The target is a DUF3850 domain-containing protein from Gammaproteobacteria.

Target sequence: MVKQLNNRETTHKLKILPKHFRDVVSGNKKFEVRYNDRDYHVNDILILQEWNDEKSLFTGNFIRVCVTHILDDEKYLQKGYVILSIARVLNLTRDKATVAKENERDQ

Starting nanobody, numbered sequentially along the chain: QVQLQESGGGLVQPGGSLRLSCAASGSISSFYSMGWYRQAPGKQRELVAAIMRSGGTNYADSVKGRFTISRDNAKNTVYLQMNSLKPEDTAVYYCTARVSALSDRYWGQGTQVTVSS

Computed backbone of the complex, before any changes:
């Protein structure tokens, strides 16, 4: 048998505020600071779903990014937080960086 | 090297409860994550519950509201309290740990849980 595959959540849907969404889409922001309530691994996918906090609604915009590194050192971070280094996923079909969909749940 | 040893598996009727324990050979307070996976015959091993160093938890949708992961750092032990058990929960349950966010996962030997009348 080749390497045992584990059925774990390798794709994480996360809310992101519009300002941070724009920064990620532009390529200016290459990391995410998150409370570590998920067992993130390098090579996991984040689906960053733009969230309008004032209206408590998803905008329908999202971007897929790959976790390339994880900083989990409490010497530099508040307890419970990690920094996820991210890179855009380039091999998606149409609109690789920004796919306008209502409610990411339909993916 | 981290060694993980599960206990508490067994046979239980539908609707019953079990508590699984996992004793670790290292100090779990510093581990990036610990958790439980399960594997039913003919299926892939799947995540059941995880607990992060932060104390944050994550559960498979199929067990939310019925299972609770917790830990006792003083005893270097992680627990899985399983309530309202269903036949679909029948599987070998594996304790797991990652020492850091970049490390591979350590696995225990597994403990059988069987839910059957």
């Amino acid at each position: 048998m080749v390497k045992q595959l584990n059925n774990r959540e390798t794709t994480h849907k996360l809310k992101i505020l519009p300002k941070h969404f724009r920064d990620v889409v532009s390529g200016n922001k290459k990391f995410e600071v998150r409370y570590n309530d998920r067992d993130y691994h390098v090579n996991d996918i984040l689906i960053l779903q733009e969230w309008n906090d004032e209206k408590s609604l998803f905008t329908g915009n999202f971007i897929r990014v790959c976790v390339t590194h994880i900083l989990d050192d409490e010497k530099y971070l508040q307890k419970g937080y990690v920094i996820l280094s991210i890179a855009r996923v380039l091999n998606l079909t149409r609109d690789k960086a920004t796919v306008a969909k209502e409610n990411e749940r339909d993916q | 090297q981290v060694q993980l040893q599960e206990s508490g598996g067994g046979l239980v009727q539908p609707g019953g409860s079990l508590r699984l324990s996992c004793a670790a050979s290292g100090s779990i307070s510093s581990f990036y994550s610990m958790g439980w996976y399960r594997q039913a015959p003919g299926k892939q091993r799947e995540l059941v519950a995880a607990i992060m160093r932060s104390g944050g938890t994550n559960y498979a949708d199929s067990v939310k509201g019925r299972f609770t992961i917790s830990r006792d750092n003083a005893k270097n032990t992680v627990y899985l309290q399983m309530n309202s058990l269903k036949p679909e929960d029948t599987a070998v349950y594996y304790c797991t740990a990652r020492v850091s966010a970049l490390s591979d996962r350590y696995w225990g030997q597994g403990t059988q849980v069987t839910v059957s009348s």

All structures and binding effects here are computed predictions rather than laboratory measurements.

Problem: If R98S in the binder's CDR3 were adopted, would it be worth keeping for binding purposes?

Solution: No, predicted binding declines sharply. R98 forms a salt bridge with target D39, hydrogen-bonds to target H41 and the Y40 backbone, and rests against H41. Serine lacks both the charge and the reach, which probably explains why the variant cannot be placed reliably on the target.

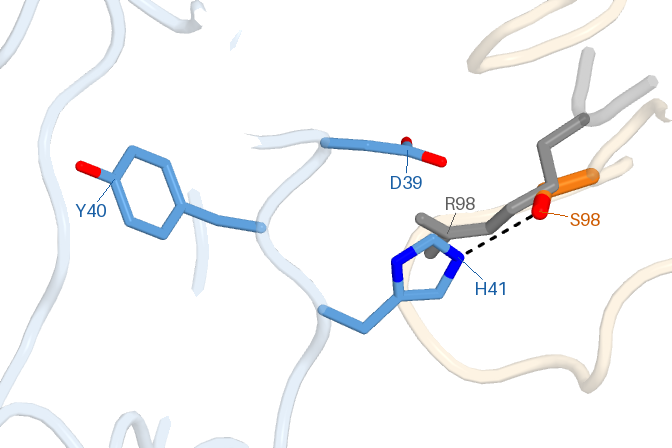
R98S beside target D39, Y40 and H41, with the old side chain gray, the new one orange and target residues blue. Each close-up shows one of several predicted models, with close polar atoms joined by dashes; some don't hold up in repeat predictions, and the text doesn't count them.

Problem: Should D104G in CDR3 go into the affinity-maturation round?

Solution: It is optional; predicted binding seems unaffected. Neither residue holds a lasting contact with the target. Elsewhere, binder R45 and L47 lose backbone hydrogen bonds to target N7 and W107 leaves target N6, while binder Y32 and R45 meet target D39 and L5, respectively. The starting design stays.

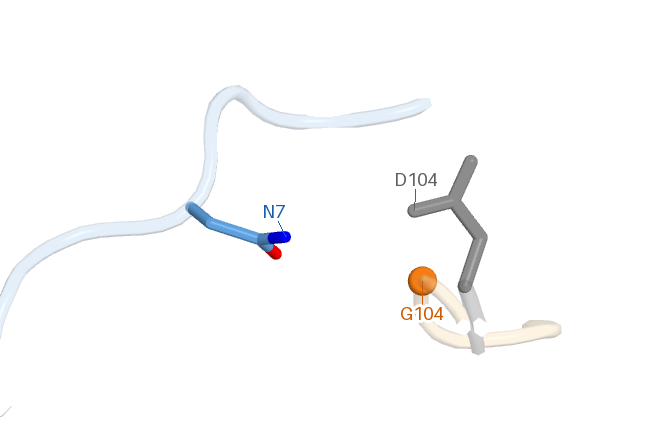
D104G with target N7.

Problem: Would S54G and N58Y in CDR2, together with D104G in CDR3, be a gain or a loss for binding?

Solution: A large predicted gain. Binder S54 lies against target Y35 and G80 and hydrogen-bonds to Y35 and N36. Glycine only grazes this patch, but binder G56 gains a backbone hydrogen bond to target Y35, suggesting that a more flexible loop settles differently. Y58, like N58, just brushes target D37, and position 104 stays out of contact.

D104G alone changes little, which points toward the CDR2 mutations without separating them. All three carry forward in the best design so far.

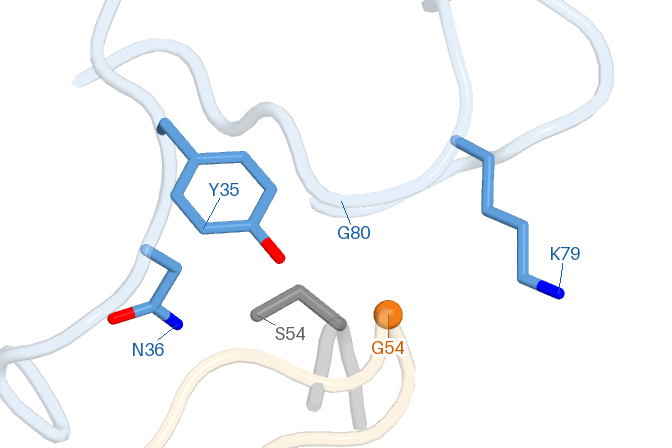
S54G with target Y35, N36, K79 and G80.

Problem: Say whether A50N and G55R in CDR2, with L102I in CDR3, raise binding.

Solution: They don't; they lower predicted binding greatly. Binder R55 brings a positive charge near target K79, and binder R53 loses its salt bridge to target E74. I102 trades leucine's contact with target H69 for contacts with H41 and V42, while position 50 still only skims target D39. Repulsion may contribute, but no mutation is isolated.

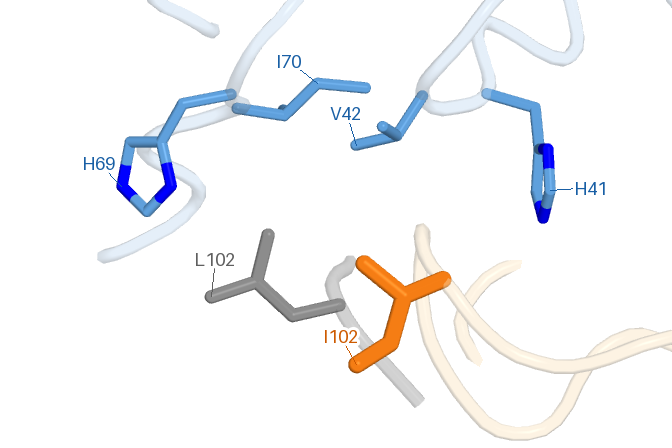
L102I with target H41, V42, H69 and I70.

Problem: Should I expect Y32L in CDR1 to leave binding intact, or change it?

Solution: Expect a change, much for the worse. Binder Y32 hydrogen-bonds to target N36 and the Y40 backbone while leaning on D72. With leucine, no dependable complex emerges. This polar site seems to need tyrosine's ring and hydroxyl, which a plain hydrophobic side chain cannot replace.

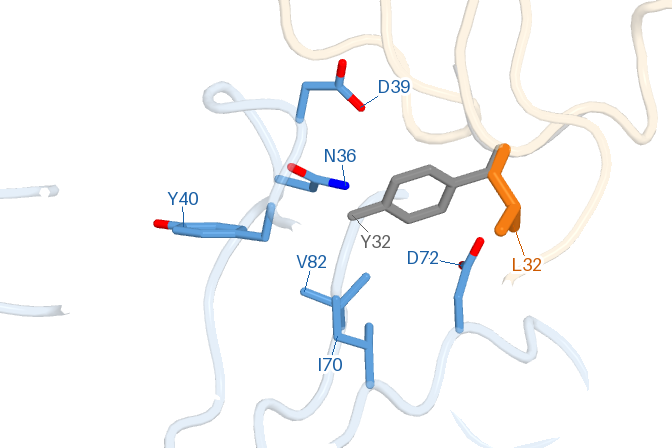
Y32L overlaid on the earlier design's pose, with target N36, D39, Y40, I70, D72 and V82.

Problem: Is the G55V variant, altered in CDR2, a stronger binder?

Solution: No, it is predicted to be much weaker. Both residues make only glancing contact with target Y35, so the contacts don't explain the drop. The loop may need a backbone shape that only glycine adopts easily, which would also fit the variant containing G55R.

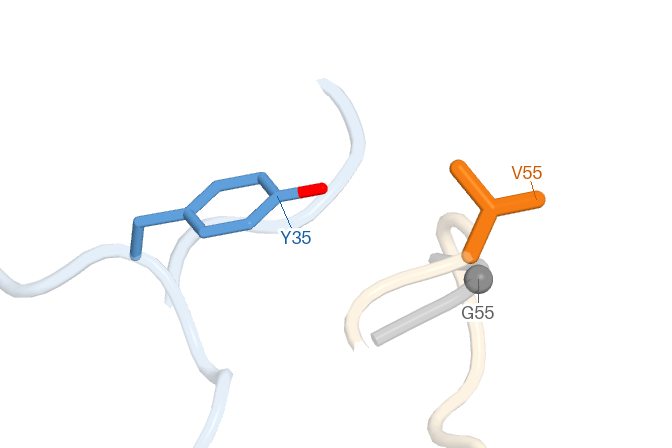
G55V with target Y35.

Problem: If G56L in CDR2 and A101T and R105K in CDR3 were adopted, would they be worth keeping?

Solution: No, predicted binding falls steeply, and the binder's placement becomes uncertain. Beforehand, G56 makes a backbone hydrogen bond to target Y35, A101 sits against target I70, and R105 engages target D39 and H41. Added bulk or the loss of arginine's branched hydrogen-bonding tip could each be responsible.

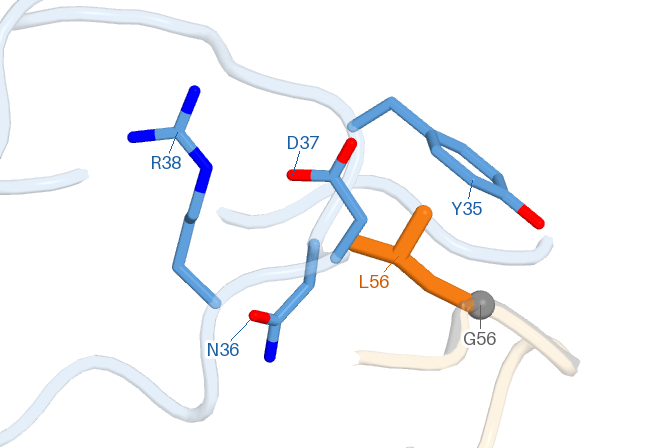
G56L overlaid on the earlier design's pose, with target Y35, N36, D37 and R38.

Problem: Should A101W in CDR3 go into the affinity-maturation round?

Solution: No; it seems to undermine predicted binding badly. Alanine's methyl group nestles against target I70, whereas tryptophan finds no stable partner. The binder moves, losing its R53 salt bridge to target E74 and its L102 contact with target H69. The large ring probably does not fit.

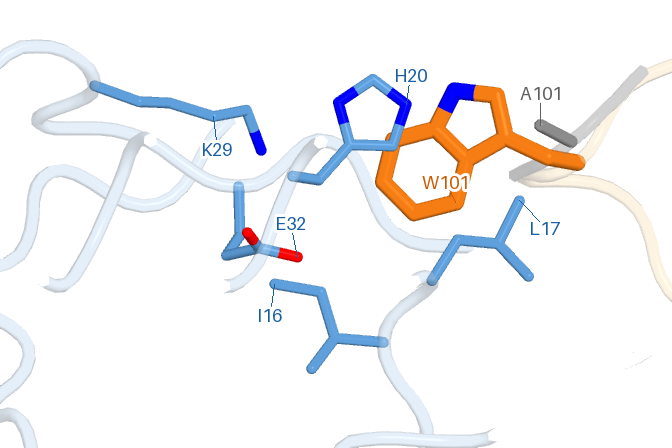
A101W with the old binder overlaid on the new pose, showing target I16, L17, H20, K29 and E32.

Problem: Would S100N in CDR3 be a gain or a loss for binding?

Solution: A predicted gain. Neither residue keeps in touch with the target, so the effect is presumably indirect. In the binder's framework, Y37 now meets target N6, and R45 rests on target Q4 and hydrogen-bonds to N6. Binder R105 gives up its salt bridge to target D39, evidently an affordable loss. This variant becomes the best design so far.

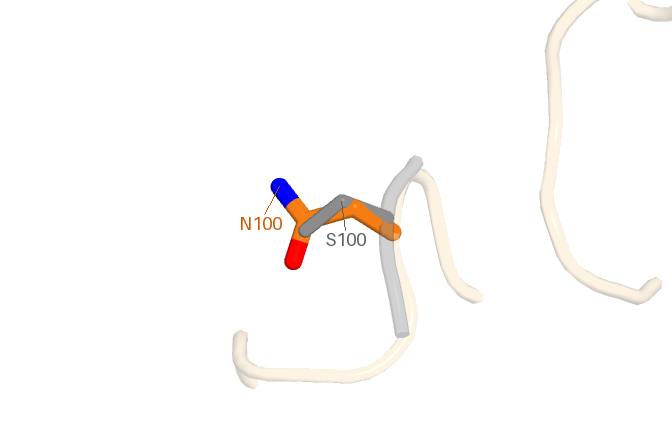
S100N, with no target residue close enough to draw.

Problem: Say whether S33N in CDR1, R53H in CDR2 and R105Y in CDR3 together raise binding.

Solution: They don't; predicted binding drops heavily, with no trustworthy arrangement of the complex. Binder S33 and R105 hydrogen-bond to target D39 and H41, respectively, and binder R53 forms salt bridges with target D72 and E74. Shorter, mostly neutral histidine seems a poor match for that acidic pair, though the other mutations may share the blame.

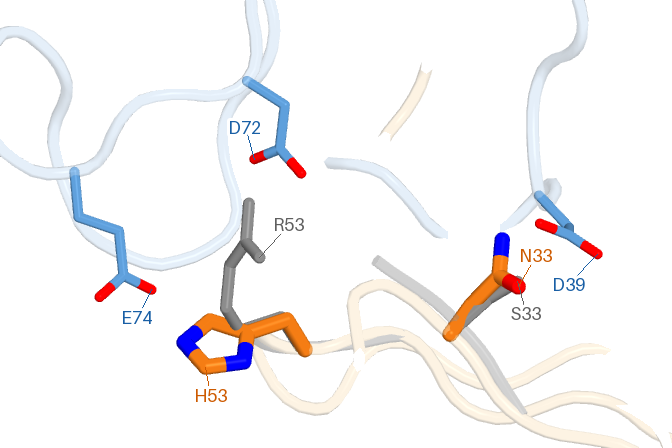
R53H and S33N overlaid on the earlier design's pose, with target D39, D72 and E74.

Problem: Should I expect Y58Q in CDR2 to leave binding intact, or change it?

Solution: Expect a change for the worse. Tyrosine only skirts target E9, D37 and R38, while glutamine presses against R38 and hydrogen-bonds to the D39 backbone. Binder R105 also regains its salt bridge. However, binder Y37, Q44 and R45 lose their respective contacts with target N6, L5 and Q4, which may outweigh those additions.

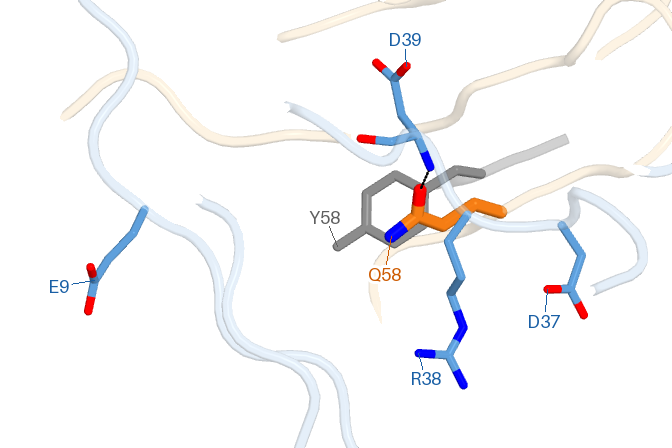
Y58Q with target E9, D37, R38 and D39.

Problem: Is the variant with R53N in CDR2 and R98W and A101Y in CDR3 a stronger binder?

Solution: No, it is predicted to be far weaker and has no credible binding position. It removes the arginines that pair with target D72, E74 and D39, and puts a ring where alanine meets target I70. R98S and A101W each fare poorly alone, so several causes are plausible.

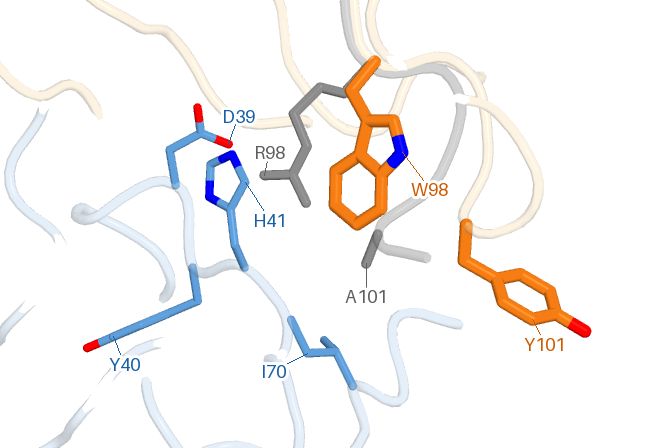
R98W and A101Y overlaid on the earlier design's pose, with target D39, Y40, H41 and I70.

Problem: If Y32V in CDR1, T57L in CDR2 and R98P in CDR3 were adopted, would they be worth keeping?

Solution: No, predicted binding declines severely, and the complex is poorly defined. Valine cannot supply Y32's hydroxyl, and proline cannot reproduce R98's bonds to target D39, Y40 and H41. Binder T57 scarcely reaches target D37, and its part is unknown.

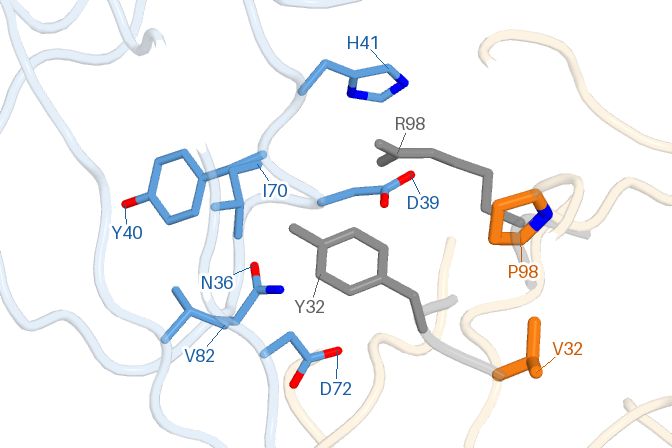
R98P and Y32V overlaid on the earlier design's pose, with target N36, D39, Y40, H41, I70, D72 and V82.

Problem: Should A50E and G54D in CDR2, with L102F in CDR3, go into the affinity-maturation round?

Solution: No; they seem to undermine predicted binding greatly, leaving no convincing fit. Binder A50 lies against target D39, so glutamate there would probably be repelled. G54, whose backbone bonds to target Y35, also turns acidic, and a bulkier ring replaces L102 beside target H69. Their effects cannot be separated.

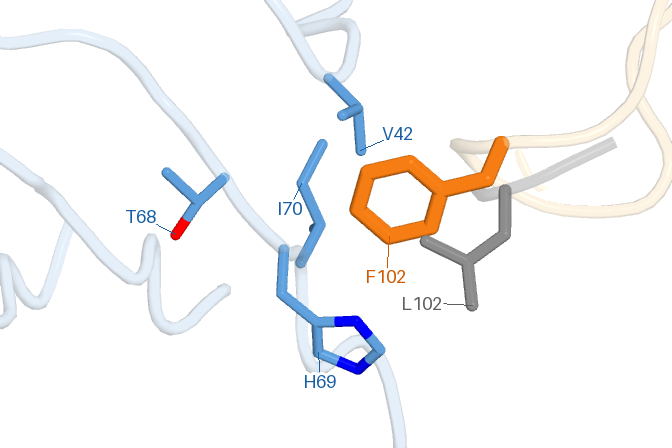
L102F overlaid on the earlier design's pose, with target V42, T68, H69 and I70.

Problem: Would A50Y and T57L in CDR2, with R98S in CDR3, be a gain or a loss?

Solution: A large predicted loss. Binder Y50 spreads across target D37, R38 and D39 and adds hydrogen bonds, while L57 remains peripheral. But S98 hardly reaches target H41, and the binder repositions, shedding framework contacts with target Q4, L5 and N6. The new contacts apparently cannot compensate for R98S, which is costly on its own.

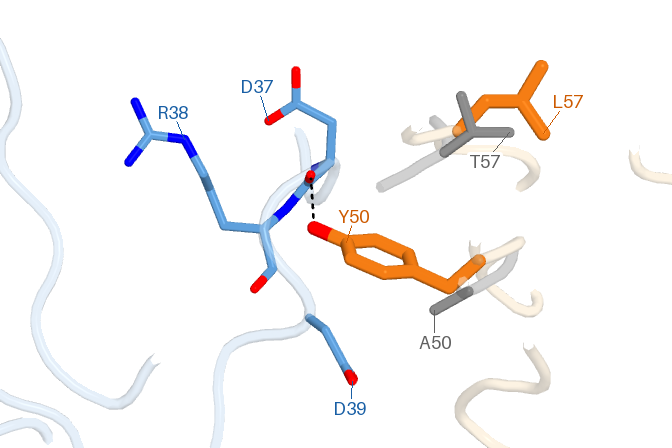
A50Y and T57L with target D37, R38 and D39.

Problem: Say whether A50S, R53W and G54R, all in CDR2, raise binding.

Solution: They don't; they lower predicted binding markedly. Binder W53 holds none of arginine's bonds to target D72 and E74. R54 takes over a salt bridge to D72, but S50 loosens the contact with target D39, and framework contacts with target Q4 and L5 disappear. Moving the charge along by one position does not appear to suffice in this combination.

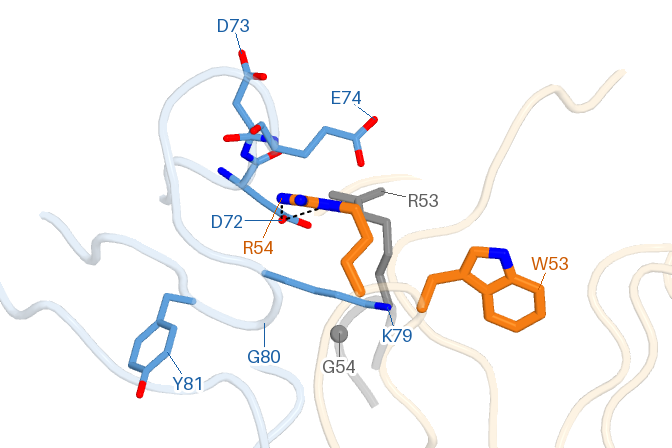
G54R and R53W with target D72, D73, E74, K79, G80 and Y81.

Problem: Should I expect Y58I in CDR2 to leave binding intact, or change it?

Solution: Expect a change for the worse. Isoleucine fits against target D37, R38 and D39 more closely than tyrosine does, yet binder Q44 loses target L5, and binder R45 loses target Q4 and its hydrogen bond to N6. As with Y58Q, closer contact here may come at the framework's expense.

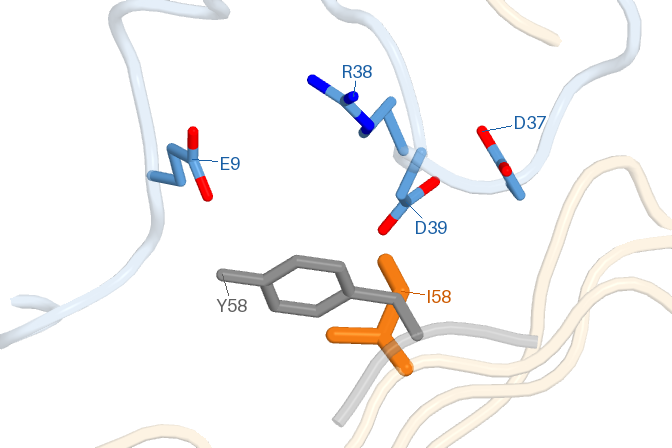
Y58I with target E9, D37, R38 and D39.

The best design overall carries S54G, N58Y, S100N and D104G. It is predicted to bind far better than the starting nanobody, with a confidently modelled interface.

Final sequence: QVQLQESGGGLVQPGGSLRLSCAASGSISSFYSMGWYRQAPGKQRELVAAIMRGGGTYYADSVKGRFTISRDNAKNTVYLQMNSLKPEDTAVYYCTARVNALSGRYWGQGTQVTVSS

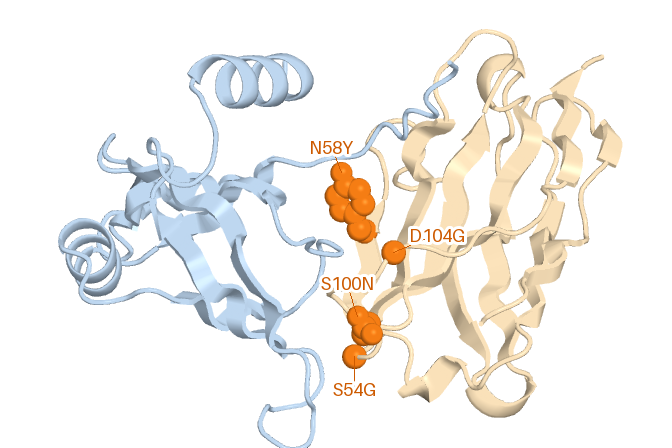
The whole final complex, with the target pale blue, the binder pale orange and side chains that differ from the start as orange spheres.

The predictions favor a binder that meets this target's acidic residues with long, positive side chains: R98 at target D39 and, on less direct evidence, R53 at target D72 and E74. Binder Y32 supplies a ring and hydrogen bonds among target N36, Y40 and D72, while binder S33 and M52 help cover the target's N36–D39 loop.

They also favor glycines at binder positions 54 to 56 beside target Y35, a small residue at 101 against target I70, tyrosine over glutamine or isoleucine at 58, and asparagine over serine at 100. The framework's hold on target Q4 through R8 appears worth preserving. The changes to avoid are removing Y32 or either key arginine, adding bulk at 55 or 101 and, more tentatively, placing like charges near target D39 or K79.